# Antibody edits against a Deinococcus ester cyclase

The binder, an antibody Fv, covers a helix near the N-terminus of a Deinococcus ester cyclase, along with neighbouring loop and strand residues. All structures and outcomes here are computed predictions, and real binding may differ.

Target: MSNKNLAYRFAQSLTERDEPGYASLLHPDYVNHNAFAAPGKDGSVSVFFQGFVPALPDFRVTVEDVYEDGDTLIARFKYSGTFTHPLMGYVPTGQPIEMRSIDIWRVQGGLLAEHWDELNTLEVFVQMGAATLNAPAAPEVQA

Starting binder: VH: EVQLVQSGAEVKKPGSSVKVSCKASGYNFEDYLIHWVRQAPGQGLEWIGYIDPDIDRTKYAQKFQGRVTLTSDKSTSTAYMELSSLRSEDTAVYYCARSEIVPKYLDVWGQGTTVTVSS VL: DIQMTQSPSSLSASVGDRVTITCRASEHIGKDVSWYQQKPGKVPKLLIYNANNLAEGVPSRFSGSGSGTDFTLTISSLQPEDVATYYCQHNLRSPLTFGQGTRLEIK

Co-folded model of the target and the binder:
């Protein structure tokens, strides 16, 4: 059995709003290097099931790509939904949110044990109405 | 060839239970979900639930919660649906069907199992 | 729970006609819709997945469209073998409810 199914089950648990199912994928000693979540397994569960899931009633996670190399699992996800309830203290806009990620996990004993990710964080905060991008200077023409 | 083959027709009395089997072949059983869908005579399709055979996770429609149990046996690539406290309105054809873990469209269907509940 | 409402509940058309069946979700579901065909006395069969993708082996006269809450199954030129009941289903999250069905007949 390939570890790739952990990535699909990660996406399923979030889309299905299945908190026990999500938690069951994580190793008891889970280490999450994402700075927006509280540490460990409980923090990872909380950021989704006390944050994103209640804030976006149509929240869904699409699997774009999955790769594995030994105990390393890499997935590209797209998270989407309509921002209709408070998230991270921000007032909902009623508008769509699209968050994209590249996630890397170390797998241990068939479970997700350690996690790193990169996200389009600036775009998400702009979509949430939490940030604005300053206008650039006039672009230089390249030859 | 991917196939789902179901157990034969059942005739049951009200208040009893029925267990329908669904044997999968032609693919890795643990990589897909097995859903159960029923169709009463002359009626539409009704989703009952699914099982993830790798981790035995189940989801049920609220209407069936407490009366349905979905199980699987990885060693025989077989999924089971047990429905208890049968009533006459449970008379239907019961289908098993396969989907990917995500997305959950039903790409392969079993032949159906007719369950008749009569007094 | 997400509800799927199909329209019409039944439809009669002539061979060669363009047939349109609609399905409305009670909340936004993106493109997480599938369509099934059930011919009389037969098991259901997947026609369309992800709102607009044709399942393998399905004739090109079938197409799907829509996103969000409103979805359409189209048969561009009705054939005699298309007599069936058609169901939409959302595939976003459990319960994965079906529409009530549209029974299609030839005049």
């Amino acid at each position: 059995m390939s570890n790739k199914n952990l990535a699909y089950r990660f996406a399923q648990s979030l889309t299905e709003r299945d908190e026990p199912g999500y938690a069951s994928l994580l190793h008891p000693d889970y280490v999450n290097h994402n700075a927006f979540a509280a540490p460990g397994k409980d923090g990872s569960v909380s950021v989704f099931f006390q944050g994103f899931v209640p804030a976006l009633p149509d929240f869904r996670v699409t699997v774009e790509d999955v790769y594995e190399d030994g105990d390393t699992l890499i997935a590209r996800f797209k998270y989407s939904g309509t921002f209709t309830h408070p998230l991270m203290g921000y007032v909902p806009t009623g508008q769509p949110i699209e968050m994209r990620s590249i996630d890397i996990w170390r797998v241990q004993g068939g479970l997700l044990a350690e996690h790193w990710d990169e996200l389009n964080t600036l775009e998400v905060f702009v979509q949430m109405g939490a940030a604005t991008l300053n206008a650039p200077a006039a672009p230089e023409v390249q030859a | 060839e991917v196939q789902l083959v179901q157990s034969g027709a059942e005739v049951k009395k009200p208040g009893s239970s029925v267990k329908v089997s669904c044997k999968a072949s032609g693919y890795n059983f643990e990589d897909y979900l097995i859903h159960w869908v029923r169709q009463a005579p002359g009626q539409g399709l009704e989703w009952i639930g699914y099982i993830d055979p790798d981790i035995d996770r189940t989801k049920y429609a609220q209407k069936f919660q407490g009366r349905v149990t979905l199980t699987s046996d990885k060693s025989t690539s077989t999924a089971y649906m047990e429905l208890s406290s049968l009533r006459s309105e449970d008379t239907a054809v019961y289908y098993c069907a396969r989907s990917e873990i995500v997305p959950k469209y039903l790409d392969v269907w079993g032949q159906g199992t007719t369950v008749t509940v009569s007094s | 729970d997400i509800q799927m409402t199909q329209s019409p509940s039944s439809l009669s058309a002539s061979v060669g006609d363009r047939v349109t069946i609609t399905c409305r979700a009670s909340e936004h579901i993106g493109k997480d819709v599938s369509w099934y065909q059930q011919k009389p006395g037969k098991v259901p069969k997947l026609l369309i997945y992800n709102a607009n993708n044709l399942a393998e082996g399905v004739p090109s006269r079938f197409s799907g469209s829509g996103s969000g809450t409103d979805f359409t199954l189209t048969i561009s030129s009705l054939q005699p073998e298309d007599v069936a009941t058609y169901y939409c289903q959302h595939n976003l999250r459990s319960p994965l409810t079906f529409g009530q069905g549209t029974r299609l007949e030839i005049k």

H: and L: mark the binder's heavy and light chains, each numbered sequentially. Unprefixed residues are the target's.

## Design 1

Problem: H:K104, in CDR-H3, lies against Q12 and forms a salt bridge with E16. Does H:K104->F make the binder less effective?

Solution: No, it is predicted to be more effective and becomes the best design so far. The ring rests on Q12 and E16, and H:I101 gains a backbone hydrogen bond to Q12. Broad aromatic contact apparently outweighs the lost charge pair.

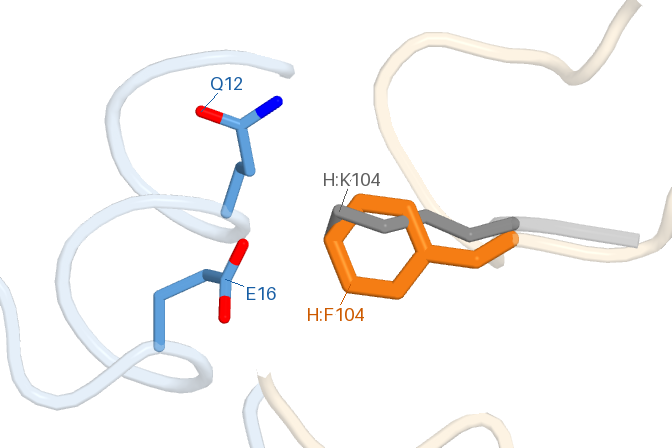
H:K104->F beside Q12 and E16, with the old side chain gray, the new orange and target residues blue. In every panel, a dashed line is a polar contact in that particular model; some don't hold up in repeat predictions, and the text doesn't count them.

## Design 2

Problem: H:L33, in CDR-H1, only grazes Q12. How does H:L33->R alter recognition?

Solution: Predicted recognition worsens sharply, with no reliable binding arrangement, and design 1 stays. A long, charged side chain may not fit here.

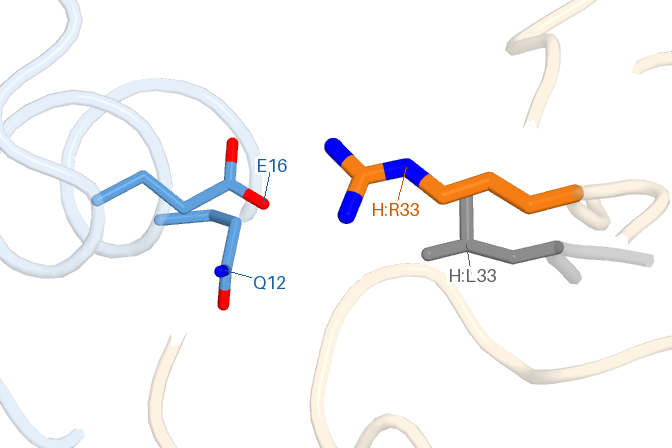
H:L33->R near Q12 and E16.

## Design 3

Problem: H:D31 hydrogen-bonds to N5, H:D52 pairs with R9, H:I101 touches N5, Y8, R9 and Q12, and L:R93 meets R17 and P57. Does H:D31->T/H:D52->N/H:I101->V/L:R93->G improve binding?

Solution: No, a large regression from design 1 is predicted. The binder cannot be placed with confidence. Losing the charge opposite R9 is one possible cause among these edits.

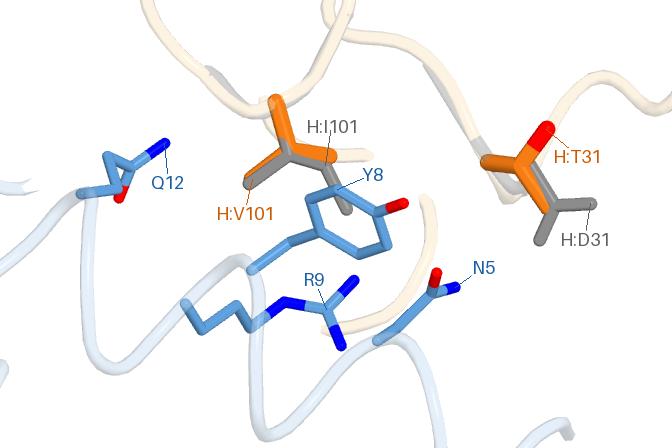
H:I101->V/H:D31->T, overlaid on the earlier pose, with N5, Y8, R9 and Q12.

## Design 4

Problem: H:E30 brushes N5 and R9, H:I55 touches R9, H:R57 hydrogen-bonds to Q12, S13 and G21, and H:F104 covers Q12 and E16. Is H:E30->R/H:I55->L/H:R57->Y/H:F104->L worth pursuing?

Solution: No, it is expected to bind worse than design 1. H:R30 reaches M1 and H:Y57 hydrogen-bonds to D18, but H:L104 leaves E16 and H:I101 loses Q12. Thinner coverage of the helix may be responsible.

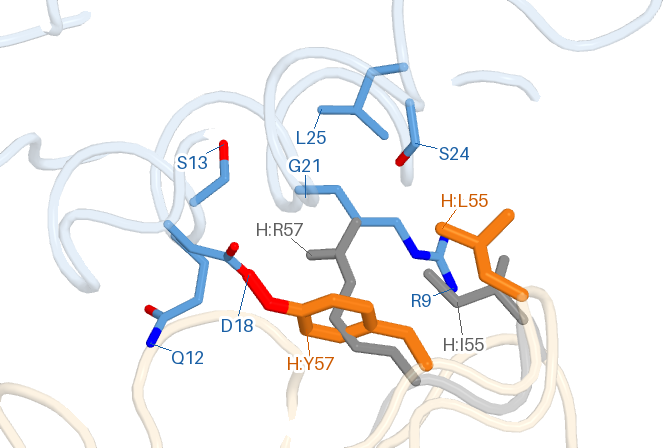
H:R57->Y/H:I55->L with R9, Q12, S13, D18 and G21.

## Design 5

Problem: H:D52, in CDR-H2, forms a salt bridge with R9. Does H:D52->N alone make the binder less effective?

Solution: Yes, it is predicted to be far less effective than design 1, and its placement is uncertain. Asparagine keeps the size but removes the charge, suggesting that the salt bridge is an anchor. This loss could also explain design 3.

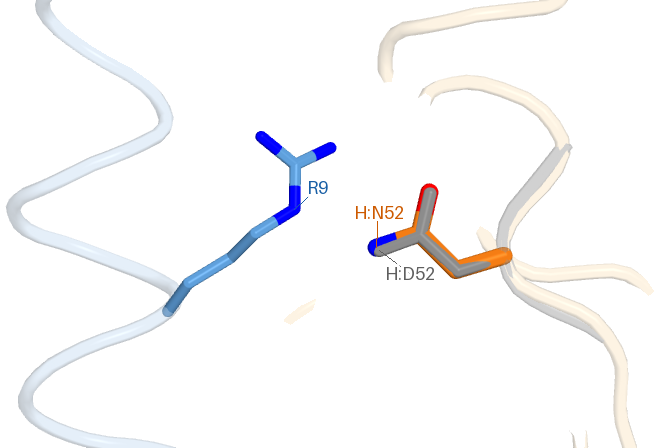
H:D52->N, overlaid on the earlier pose, beside R9.

## Design 6

Problem: H:R57 bonds to Q12, S13 and G21, and H:I101 lies along the helix. L:I29 skims R60, which pairs with L:D32. How does H:R57->T/H:I101->L/L:I29->V/L:D32->E alter recognition?

Solution: Predicted recognition improves, making this the best design so far. H:T57 and L:V29 make no lasting contact, while H:L101 keeps N5, Y8, R9 and the backbone bond to Q12. The longer L:E32 lies along R60 and retains the salt bridge. That may help, though no edit is tested separately.

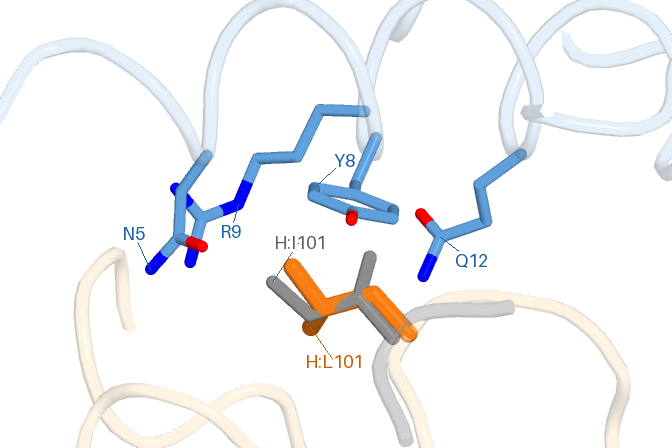
H:I101->L against N5, Y8, R9 and Q12.

## Design 7

Problem: H:D54 pairs with R9. L:R93 hydrogen-bonds to the P57 backbone and sits against the like-charged R17. Does H:D54->E/L:R93->Y improve binding?

Solution: Yes, an improvement is predicted, and both edits join the best design so far. H:E54 keeps the salt bridge and adds a hydrogen bond to N5. L:Y93 gives up the P57 bond but covers E16 and R17. Longer reach, relief of repulsion, or both could explain the gain.

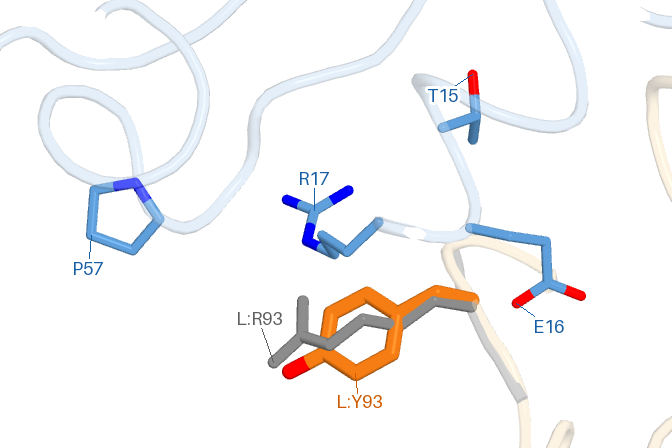
L:R93->Y with T15, E16, R17 and P57.

## Design 8

Problem: L:S94, in CDR-L3, hydrogen-bonds to E16 through both backbone and side chain. Is L:S94->P worth pursuing?

Solution: No, it is expected to bind far worse than design 7. Proline still touches E16 but has neither a backbone NH nor a hydroxyl to donate. A new salt bridge from H:K59 to E16 apparently cannot compensate.

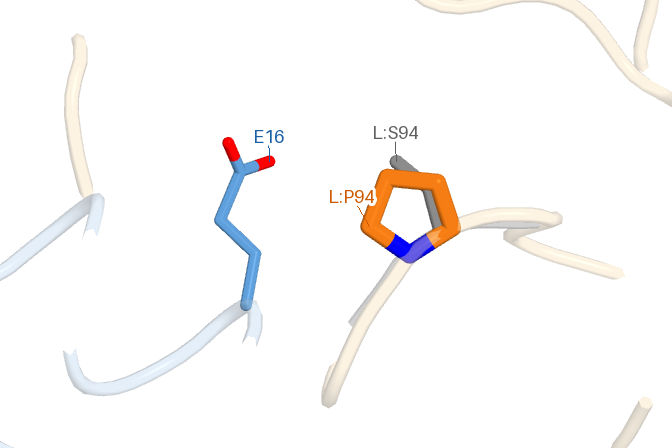
L:S94->P beside E16.

## Design 9

Problem: H:D31 and H:E54 hydrogen-bond to N5, and H:E54 also pairs with R9. Does H:D31->Y/H:E54->I make the binder less effective?

Solution: Yes, predicted binding falls far below design 7. H:Y31 touches N5 and H:I54 touches R9, but the polar bonds vanish, and H:L101 loses N5 and its Q12 bond. Simple contact seems a poor substitute for acids here.

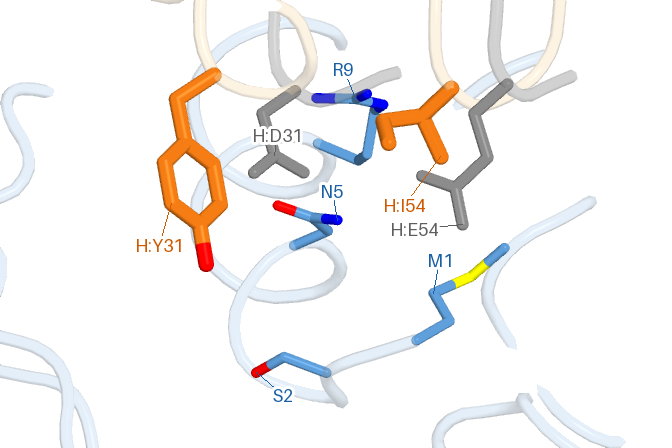
H:E54->I/H:D31->Y with M1, S2, N5 and R9.

## Design 10

Problem: H:I34 has no stable target contact, H:V102 touches A11 and Q12, H:F104 covers Q12 and E16, and L:Y93 covers E16 and R17. How does H:I34->M/H:V102->I/H:F104->L/L:Y93->R alter recognition?

Solution: Predicted recognition is much worse, so design 7 stays. H:I102 adds T15, but H:L104 hardly reaches E16, and L:R93 again puts positive charge beside R17. Losing either aromatic ring could contribute.

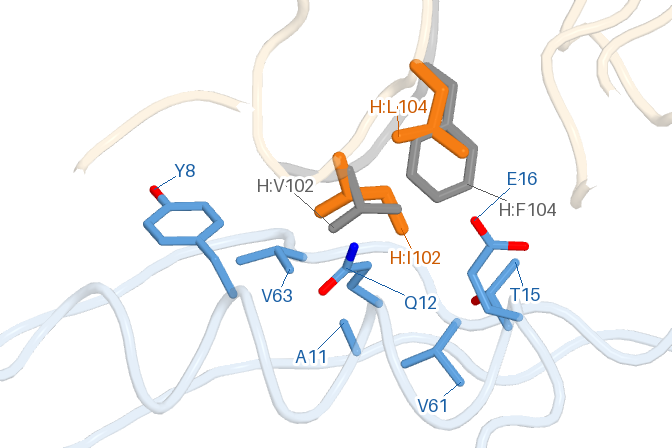
H:V102->I/H:F104->L with A11, Q12, T15 and E16.

## Design 11

Problem: H:D31 and H:E54 bond to N5, H:E54 pairs with R9, and L:G30 and L:K31 graze R60. Does H:D31->N/H:E54->R/L:G30->Q/L:K31->D improve binding?

Solution: No, a large regression from design 7 is predicted. L:Q30 gains hydrogen bonds to D58 and S80, but the bonds to N5 disappear. H:R54 faces R9 with a like charge, plausibly turning attraction into repulsion.

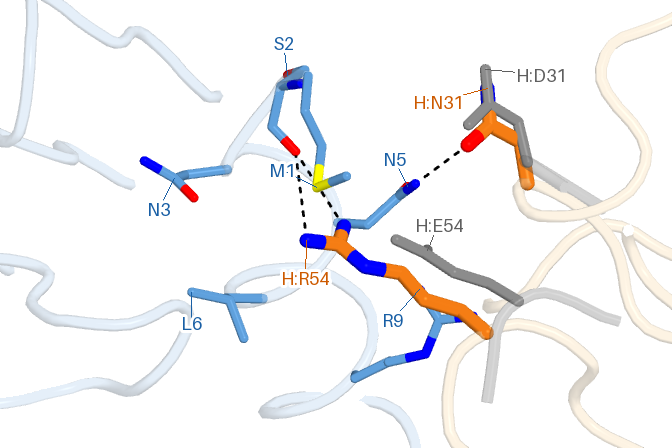
H:E54->R/H:D31->N with N5, L6 and R9.

## Design 12

Problem: H:L33 brushes Q12, H:Y50 hydrogen-bonds to E16, H:I55 touches R9, and L:L92 rests on D58 and R60. Is H:L33->Y/H:Y50->F/H:I55->L/L:L92->F worth pursuing?

Solution: No, it is expected to bind far worse than design 7, and no dependable complex emerges. Crowding by the new rings or loss of the H:Y50 hydroxyl is possible, but the cause is unresolved.

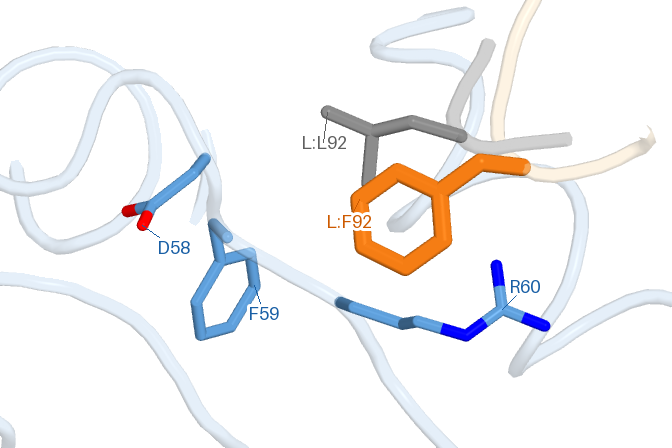
L:L92->F near D58, F59 and R60.

## Design 13

Problem: L:L92, in CDR-L3, lies against D58 and R60. Does L:L92->N make the binder less effective?

Solution: Yes, it is predicted to be far less effective than design 7. Asparagine only skims its neighbours. Although D58 and R60 are charged, their carbon-bearing portions probably suit a nonpolar partner.

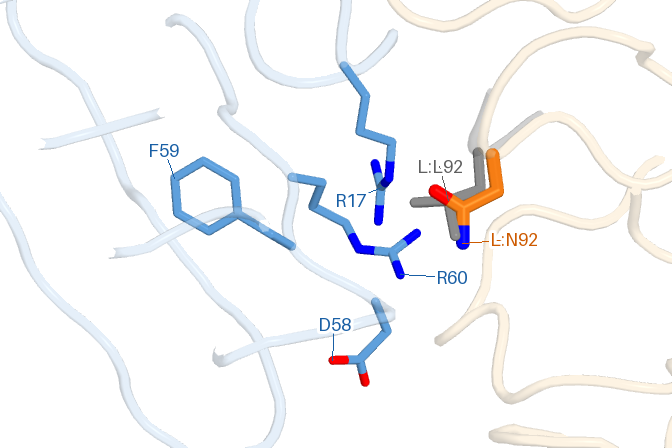
L:L92->N with R17, D58, F59 and R60.

## Design 14

Problem: H:F104 covers Q12 and E16. How does H:F104->W alter recognition?

Solution: Predicted recognition is essentially unchanged, so design 7 stays. Tryptophan keeps these contacts and adds T15, suggesting that phenylalanine already supplies the useful aromatic surface.

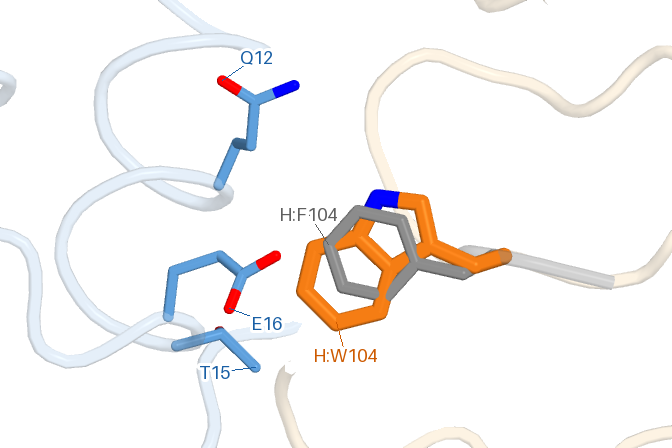
H:F104->W against Q12, T15 and E16.

## What the predictions favor

Design 7 is best overall, with a confidently modelled interface and far better predicted binding than the start. It carries H:D54->E/H:R57->T/H:I101->L/H:K104->F/L:I29->V/L:D32->E/L:R93->Y.

Final binder: VH: EVQLVQSGAEVKKPGSSVKVSCKASGYNFEDYLIHWVRQAPGQGLEWIGYIDPEIDTTKYAQKFQGRVTLTSDKSTSTAYMELSSLRSEDTAVYYCARSELVPFYLDVWGQGTTVTVSS VL: DIQMTQSPSSLSASVGDRVTITCRASEHVGKEVSWYQQKPGKVPKLLIYNANNLAEGVPSRFSGSGSGTDFTLTISSLQPEDVATYYCQHNLYSPLTFGQGTRLEIK

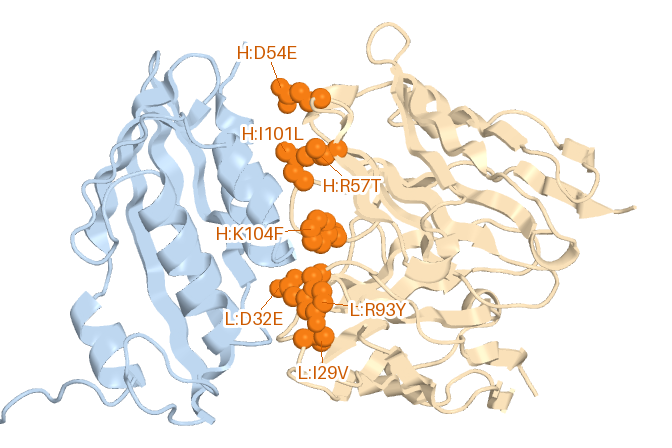
The final complex, with the target pale blue, the binder pale orange and changed side chains as orange spheres.

The predictions favor acids facing N5 and R9, most clearly H:D52, supported by H:D31 and H:E54. The helix suits nonpolar side chains at H:101 and H:102 and an aromatic ring at H:104, while E16 takes hydrogen bonds from L:S94 and H:Y50. Around R17 and R60, the favored arrangement is L:Y93, L:L92 and L:E32, although the tyrosine and glutamate arrive only alongside other edits.

The predictions argue against neutralising H:52, arginine at H:33, proline at L:94 and asparagine at L:92. Combined edits also caution against leucine at H:104 and positive charge facing R9 or R17.